Target, a cupin from Actinomycetes: MTTTAPVFRSATDDVVGNERASMHLLFDASDTAGALSSLEVRLDAGVDGAAPHFHRQSSEMFYVIEGGLRLMAGDEIVTVEAGAAVSIPRLMPHAFGAVPDAAARVLIVLTPGVERFEYFRLLSRIQAGEATFEELAAAQEPYDNHFVDAPAWWSDRQSSRG

Starting design, a 94-residue minibinder: GYRLEYEYEDDRERGRVRIRLRLSNERGESVEVEFFLEDGKVVEIRIRASSERFKRRLARLLRNPLAVRAFVQLARTIDLYRDAFVPALRRILE

Modelled complex:
């Protein structure tokens, strides 16, 4: 697919999730001829975002717009404050959630883009009980999202919950 | 209605984490799964149910290792996905 014009997204288009955790889906890979994809994630205080996983094809940037993000990057777990950013290379396991005492708004950009918005819509349907765990398992390879075991991350989140 | 029970236990003496999910209804029907993890990996799965039919259906679901990984990952994020587990386990009882 070829695109010769800019693509616009409004603040209210293509939002999925619920009042505790939502994603504003900005540009999928086809919107940018594969150059990138991007979304904004909003999480209430203490709410988990993505479980531990990696991507084979994309590097991923996190830029924290508001609040604070707890983030696993490989073997490190860090807090990323508003105005700060983290770059995750291909194949590096990562996970994130809001810090316990503040909500988080995070801009995420992946490059190169992989067509993934249907994966995020699937996650939203699973959250709502409208899709199955078998569908999630089948979606890992086609959408280049590969769950991994990360006991240190879960220990960190359990400690945060108190 | 349906009642979902969730338990998380860190058994530091054995180096194991236990995650238990049980769904039951007012008719006394139930399914239960326990996952035991060591170093973040599932090492044992226990299934209990009010009937052999329900037990077999849950076991069939859990034969797929990718489905087990997805199930466990979402169970560890129970604060976000609690409402997903009711319909998922209800399908076993239906």
């Amino acid at each position: 697919m070829t695109t010769t014009a800019p693509v616009f997204r409004s603040a209210t288009d293509d939002v999925v999730g619920n009042e505790r955790a939502s994603m504003h889906l900005l540009f999928d890979a086809s919107d940018t001829a594969g150059a990138l994809s991007s979304l904004e994630v909003r999480l209430d205080a203490g709410v988990d975002g993505a479980a531990p996983h990696f991507h084979r094809q994309s590097s991923e940037m996190f830029y924290v717009i508001e609040g604070g993000l707890r983030l696993m990057a490989g073997d490190e777990i860090v807090t990323v404050e508003a105005g700060a950013a983290v770059s995750i290379p291909r194949l590096m396991p990562h996970a994130f959630g809001a810090v316990p005492d503040a909500a988080a708004r995070v801009l995420i950009v992946l490059t190169p883009g992989v067509e993934r918005f249907e994966y995020f819509r699937l996650l939203s349907r699973i959250q709502a009980g409208e899709a199955t765990f078998e569908e999630l398992a089948a979606a890992q390879e086609p959408y280049d999202n590969h769950f991994v075991d990360a006991p240190a991350w879960w220990s960190d989140r359990q400690s945060s919950r108190g | 209605g349906y009642r979902l029970e969730y338990e998380y236990e860190d058994d530091r003496e054995r180096g194991r984490v236990r995650i238990r999910l049980r769904l039951s209804n007012e008719r006394g029907e139930s399914v239960e799964v326990e996952f035991f993890l060591e170093d973040g990996k599932v090492v044992e799965i226990r299934i209990r149910a009010s009937s052999e039919r329900f037990k077999r259906r849950l076991a069939r679901l859990l034969r797929n290792p990718l489905a087990v990984r997805a199930f466990v990952q979402l169970a560890r994020t129970i604060d976000l996905y609690r409402d997903a587990f009711v319909p998922a386990l209800r399908r076993i009882l239906e």

The site takes in target helices bearing I126, Q127, F133, L136 and A137, loops around R20, D48 and F147, and a helix bearing W154 and Q158. The binder meets it mainly with helices 2 and 3 and the loop between them. All structures and effects on binding described here come from computational prediction, not from experiment.

Mutations are always in the binder. Each mutant is built on and compared with the reference, the best design so far, which at first is the starting design.

What does R69K, in helix 2, do to predicted binding?

Result: The mutation is predicted to be neutral, and the reference keeps R69. The arginine lies against target F147 and hydrogen-bonds to its backbone. Lysine keeps the contact but not the hydrogen bond, which suggests that this bond contributes little.

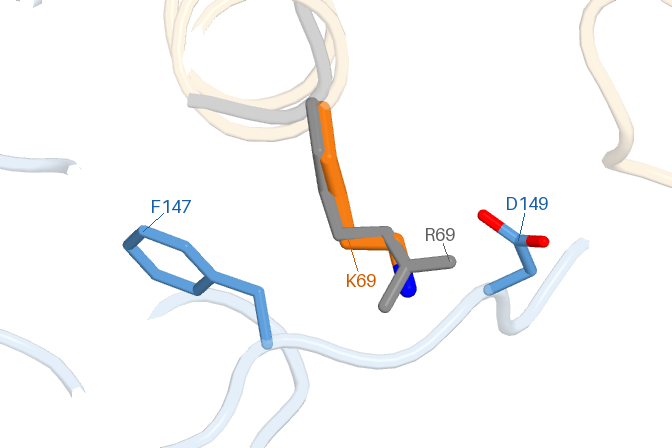
R69K beside target F147 and D149, with the old side chain in gray, the new one in orange and target residues in blue. Each close-up shows one of several predicted models, with close polar atoms joined by dashes; the text follows the consensus of the predictions, so the two can differ.

How does Y8Q/T77I/L80F fare, altering strand 1, the loop after helix 2, and helix 3 together?

Result: Predicted binding is reduced, and the mutant is set aside. In the reference, binder Y8 touches target Q158, T77 meets target D48 and W154, and L80 rests on target V47. The mutant cannot be placed reliably on the target, so there are no new contacts to explain the loss, and no single mutation can be blamed.

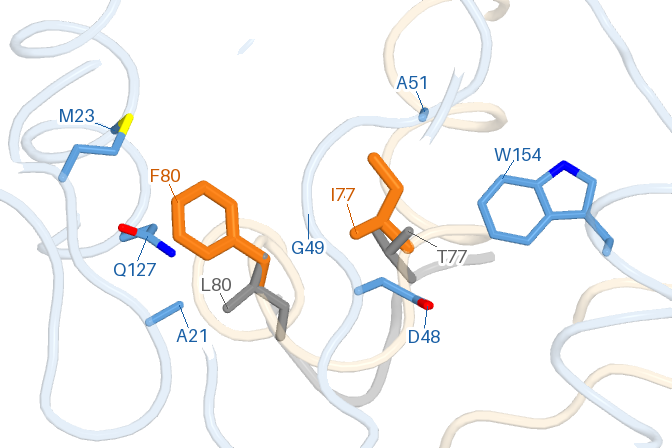
L80F and T77I, with target residues including A21, D48, Q127 and W154.

What follows from A67V, which enlarges a small side chain in helix 2?

Result: A67V is predicted to be beneficial, and this mutant becomes the reference. Alanine only grazes target A137, whereas valine sits against both E134 and A137. Its extra methyl groups probably close a gap between the binder and this target helix.

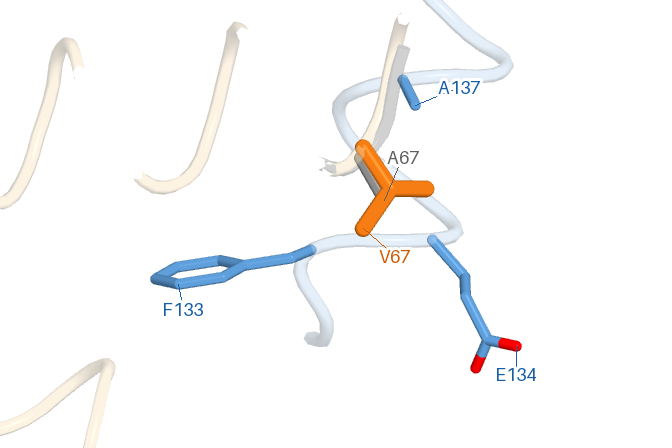
A67V next to target F133, E134 and A137.

What happens when T77M lengthens a side chain in the loop after helix 2?

Result: Predicted binding is greatly improved, and M77 is carried forward. Methionine retains threonine's contacts with target D48 and W154 and also reaches target A51. Nearby, binder L80 gains a contact with target A21. A long, flexible, nonpolar side chain seems to fill the space between the target's loop and its tryptophan better than a short, branched one.

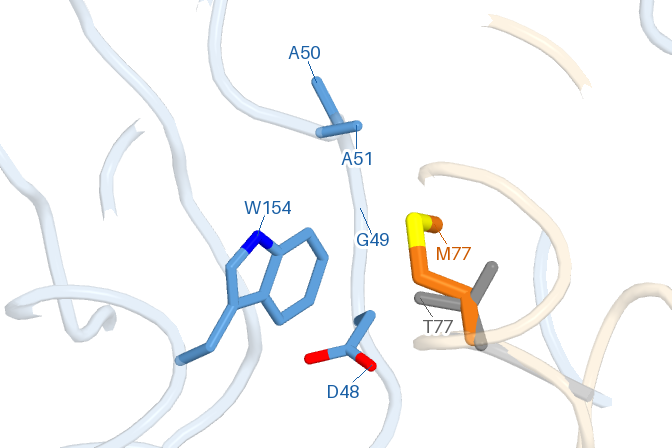
T77M among target D48, G49, A50, A51 and W154.

How does the design respond to F85M in helix 3?

Result: This mutation is predicted to be strongly deleterious, so F85 stays. Both side chains touch target F133, and the contacts alone do not explain the drop. One plausible reading is that a rigid aromatic ring fits against the target's ring in a way that flexible methionine cannot.

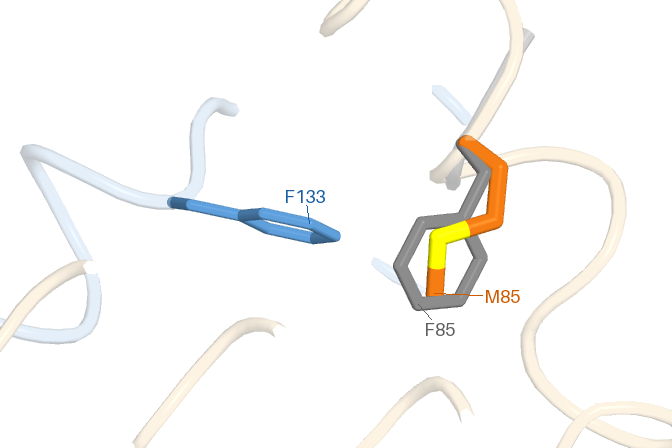
F85M with target F133.

What is the effect of Y81E, which exchanges an aromatic residue in helix 3 for an acid?

Result: Predicted binding is sharply reduced, and the reference retains Y81. Tyrosine lies against target I126 and Q127, while glutamate finds no lasting partner. In addition, binder L80 loses target A21, and binder D79 comes close to the similarly charged target D48. The likely cost is the loss of the ring's packing, perhaps compounded by repulsion between acids.

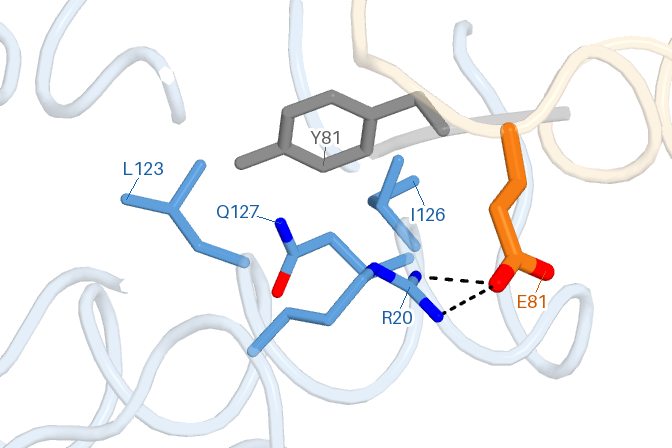
Y81E near target R20, L123, I126 and Q127.

Does shortening a side chain in helix 3 with L80V alter predicted binding?

Result: It is essentially unchanged, and L80 remains. Leucine contacts target A21 and V47, whereas valine meets target Q127 instead. Farther off, binder L66 loses its contact with target A137. The particular contacts that leucine makes appear to be replaceable.

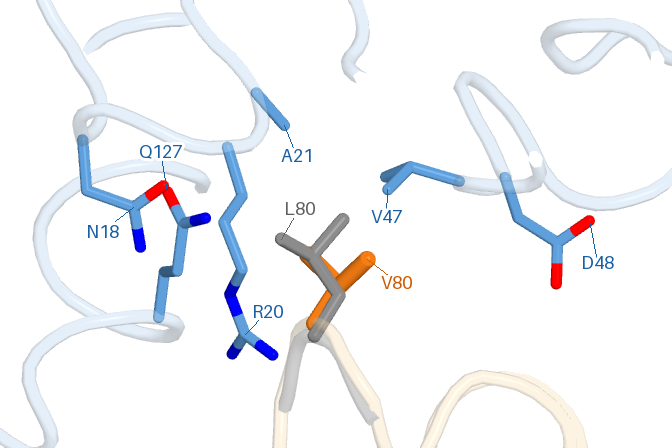
L80V with target residues including A21, V47 and Q127.

What comes of A70V/R76Y/P87A, with two mutations in helix 2 and one in helix 3?

Result: The combination is predicted to be beneficial, and all three mutations enter the reference. Binder A70 touches target L136 and F147, and valine extends that reach to target F133 and A137. Binder Y76 lies against target W154 as the arginine does, and A87 keeps proline's contact with target G129.

Elsewhere, binder Y81 gains a hydrogen bond to target Q127, while binder Q73 loses one to the backbone of target P52. Binder L66 and L74 lose touch with target A137 and L136, respectively. Fuller nonpolar packing by V70 is an attractive explanation, but no mutant isolates it, so the credit belongs to the set.

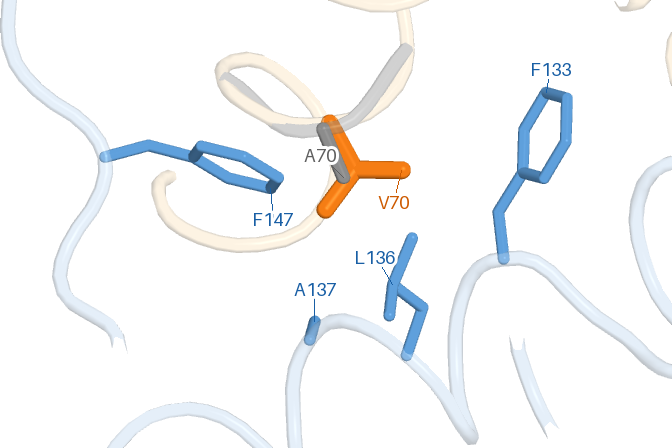
A70V among target F133, L136, A137 and F147.

How does D39G/M77R/F85S, which changes two loop positions and one in helix 3, compare with the reference?

Result: Predicted binding is greatly reduced, and none of these mutations is kept. Binder position 39 only brushes target P151 with either residue. R77 preserves methionine's contacts and adds a hydrogen bond to the backbone of target G49, but S85 scarcely reaches target F133.

Binder D79 gains a salt bridge with target R20 while nearing the like charge of target D48, and binder R91 picks up target T132. Binder R12 parts from target S159, and the hydrogen bonds from binder Q73 to target W154 and from binder Y81 to target Q127 disappear. Removing the F85 ring is a likely cause, given F85M, although the other mutations may share in the loss.

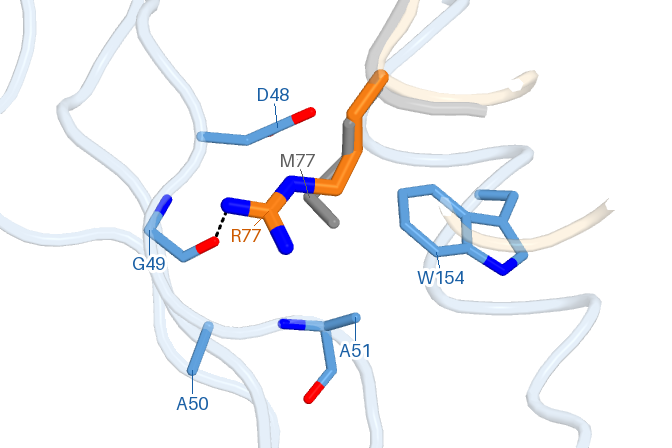
M77R among target D48, G49, A50, A51 and W154.

What does removing a negative charge from strand 1 with D10S do?

Result: The predicted effect is neutral, and the reference stands. Aspartate makes only glancing contact with target S155, and serine has no consistent contact at all. Binder R12 also loses target S159, so this edge of the interface seems to contribute little.

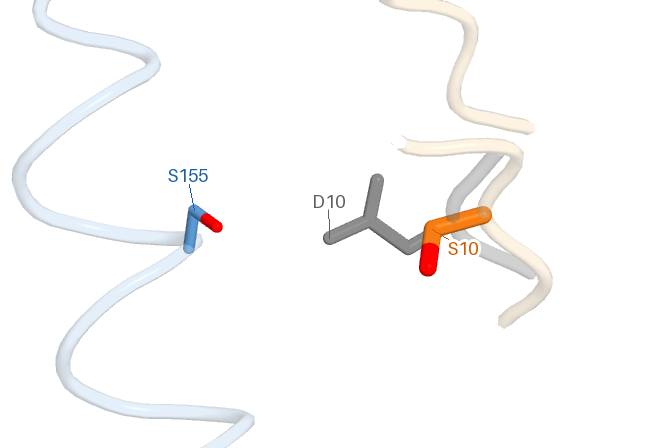
D10S near target S155.

What happens when Y76F takes the hydroxyl off a ring in helix 2?

Result: Predicted binding stays about the same, and Y76 is retained. Either ring rests against target W154, and in the mutant binder M77 also touches target A50. The hydroxyl appears dispensable, as would be expected if the ring makes the contact.

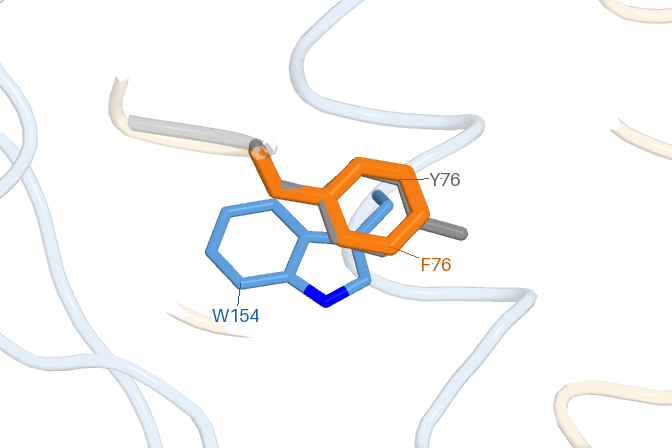
Y76F beside target W154.

How does Q73V, a change from polar to nonpolar in helix 2, affect the design?

Result: Q73V is predicted to be neutral and is not adopted. Glutamine contacts target A51 and F147, and it hydrogen-bonds to target W154 and the backbone of V148. Valine keeps only the F147 contact, and binder R12 loses target S159. The contacts do not explain why so little changes. Possibly the hydrogen bonds only just repay the cost of taking a polar amide out of water.

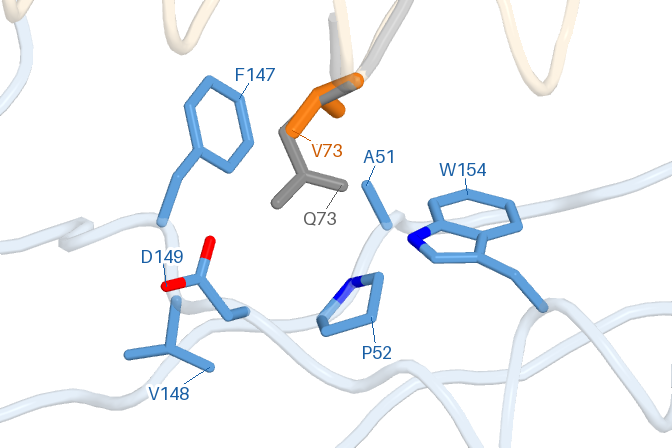
Q73V with target residues including A51, F147, V148 and W154.

What does L80H, placing a polar ring in helix 3, mean for predicted binding?

Result: There is no appreciable change, and the reference keeps leucine. Histidine merely skims target A21, V47, D48 and Q127, where leucine sits against the first two. The hydrogen bonds from the binder's D79 backbone to target R20 and from binder Y81 to target Q127 are also lost. Together with L80V, this suggests a tolerant position, and it hints that Y81 matters more for its ring than for its hydrogen bond.

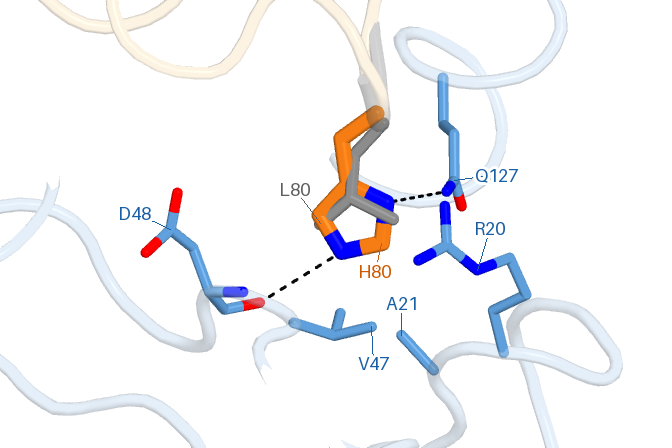
L80H near target R20, A21, V47, D48 and Q127.

How does Y8R, which adds a positive charge to strand 1, fare?

Result: Predicted binding is about unchanged, so Y8 stays. Arginine maintains tyrosine's contact with target Q158 and adds hydrogen bonds to that residue and to the backbone of target W154, while binder R12 loses target S159. Competition from water may leave such bonds with little net value.

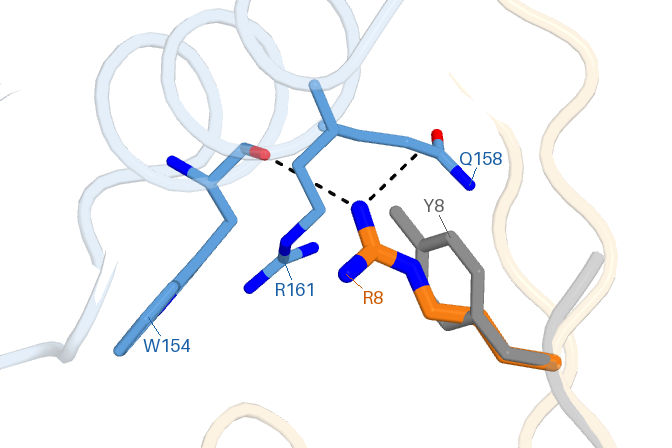
Y8R with target W154, Q158 and R161.

What does Y8F do at the same position?

Result: This mutation is predicted to be neutral and leaves the reference as it is. Phenylalanine rests on target Q158 just as tyrosine does. Taken with Y8R, this implies that neither the hydroxyl nor the ring is specifically needed.

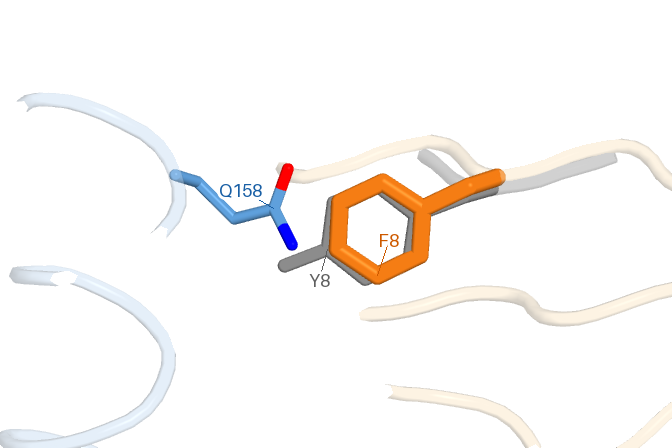
Y8F beside target Q158.

The best design overall is A67V/A70V/R76Y/T77M/P87A. Its predicted binding is greatly improved over the start, and its interface is modelled with confidence.

Its sequence: GYRLEYEYEDDRERGRVRIRLRLSNERGESVEVEFFLEDGKVVEIRIRASSERFKRRLARLLRNPLVVRVFVQLAYMIDLYRDAFVAALRRILE

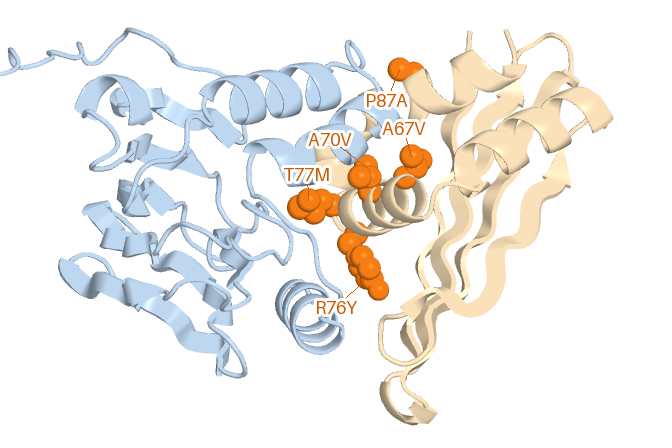
The whole final complex, with the target in pale blue, the binder in pale orange and the side chains that differ from the start as orange spheres.

Against this target, the predictions favor well-fitted aromatic and nonpolar side chains. In binder helix 3, they favor phenylalanine at 85 against target F133 and tyrosine at 81 against target I126 and Q127. In the preceding loop, they favor methionine at 77, long enough to span target D48, A51 and W154. In helix 2, valine is preferred to alanine at 67, beside target E134. Binder V70, on the hydrophobic patch around target F133 and F147, is supported only as a set with A87 and an aromatic residue at 76, where tyrosine and phenylalanine serve alike.

Binder positions 8, 10, 69, 73 and 80 tolerate the single substitutions tried, and hydrogen bonds gained or lost there make little predicted difference. The changes to avoid, according to the predictions, are giving up the ring at 85, even for nonpolar methionine, and replacing the ring at 81 with an acid.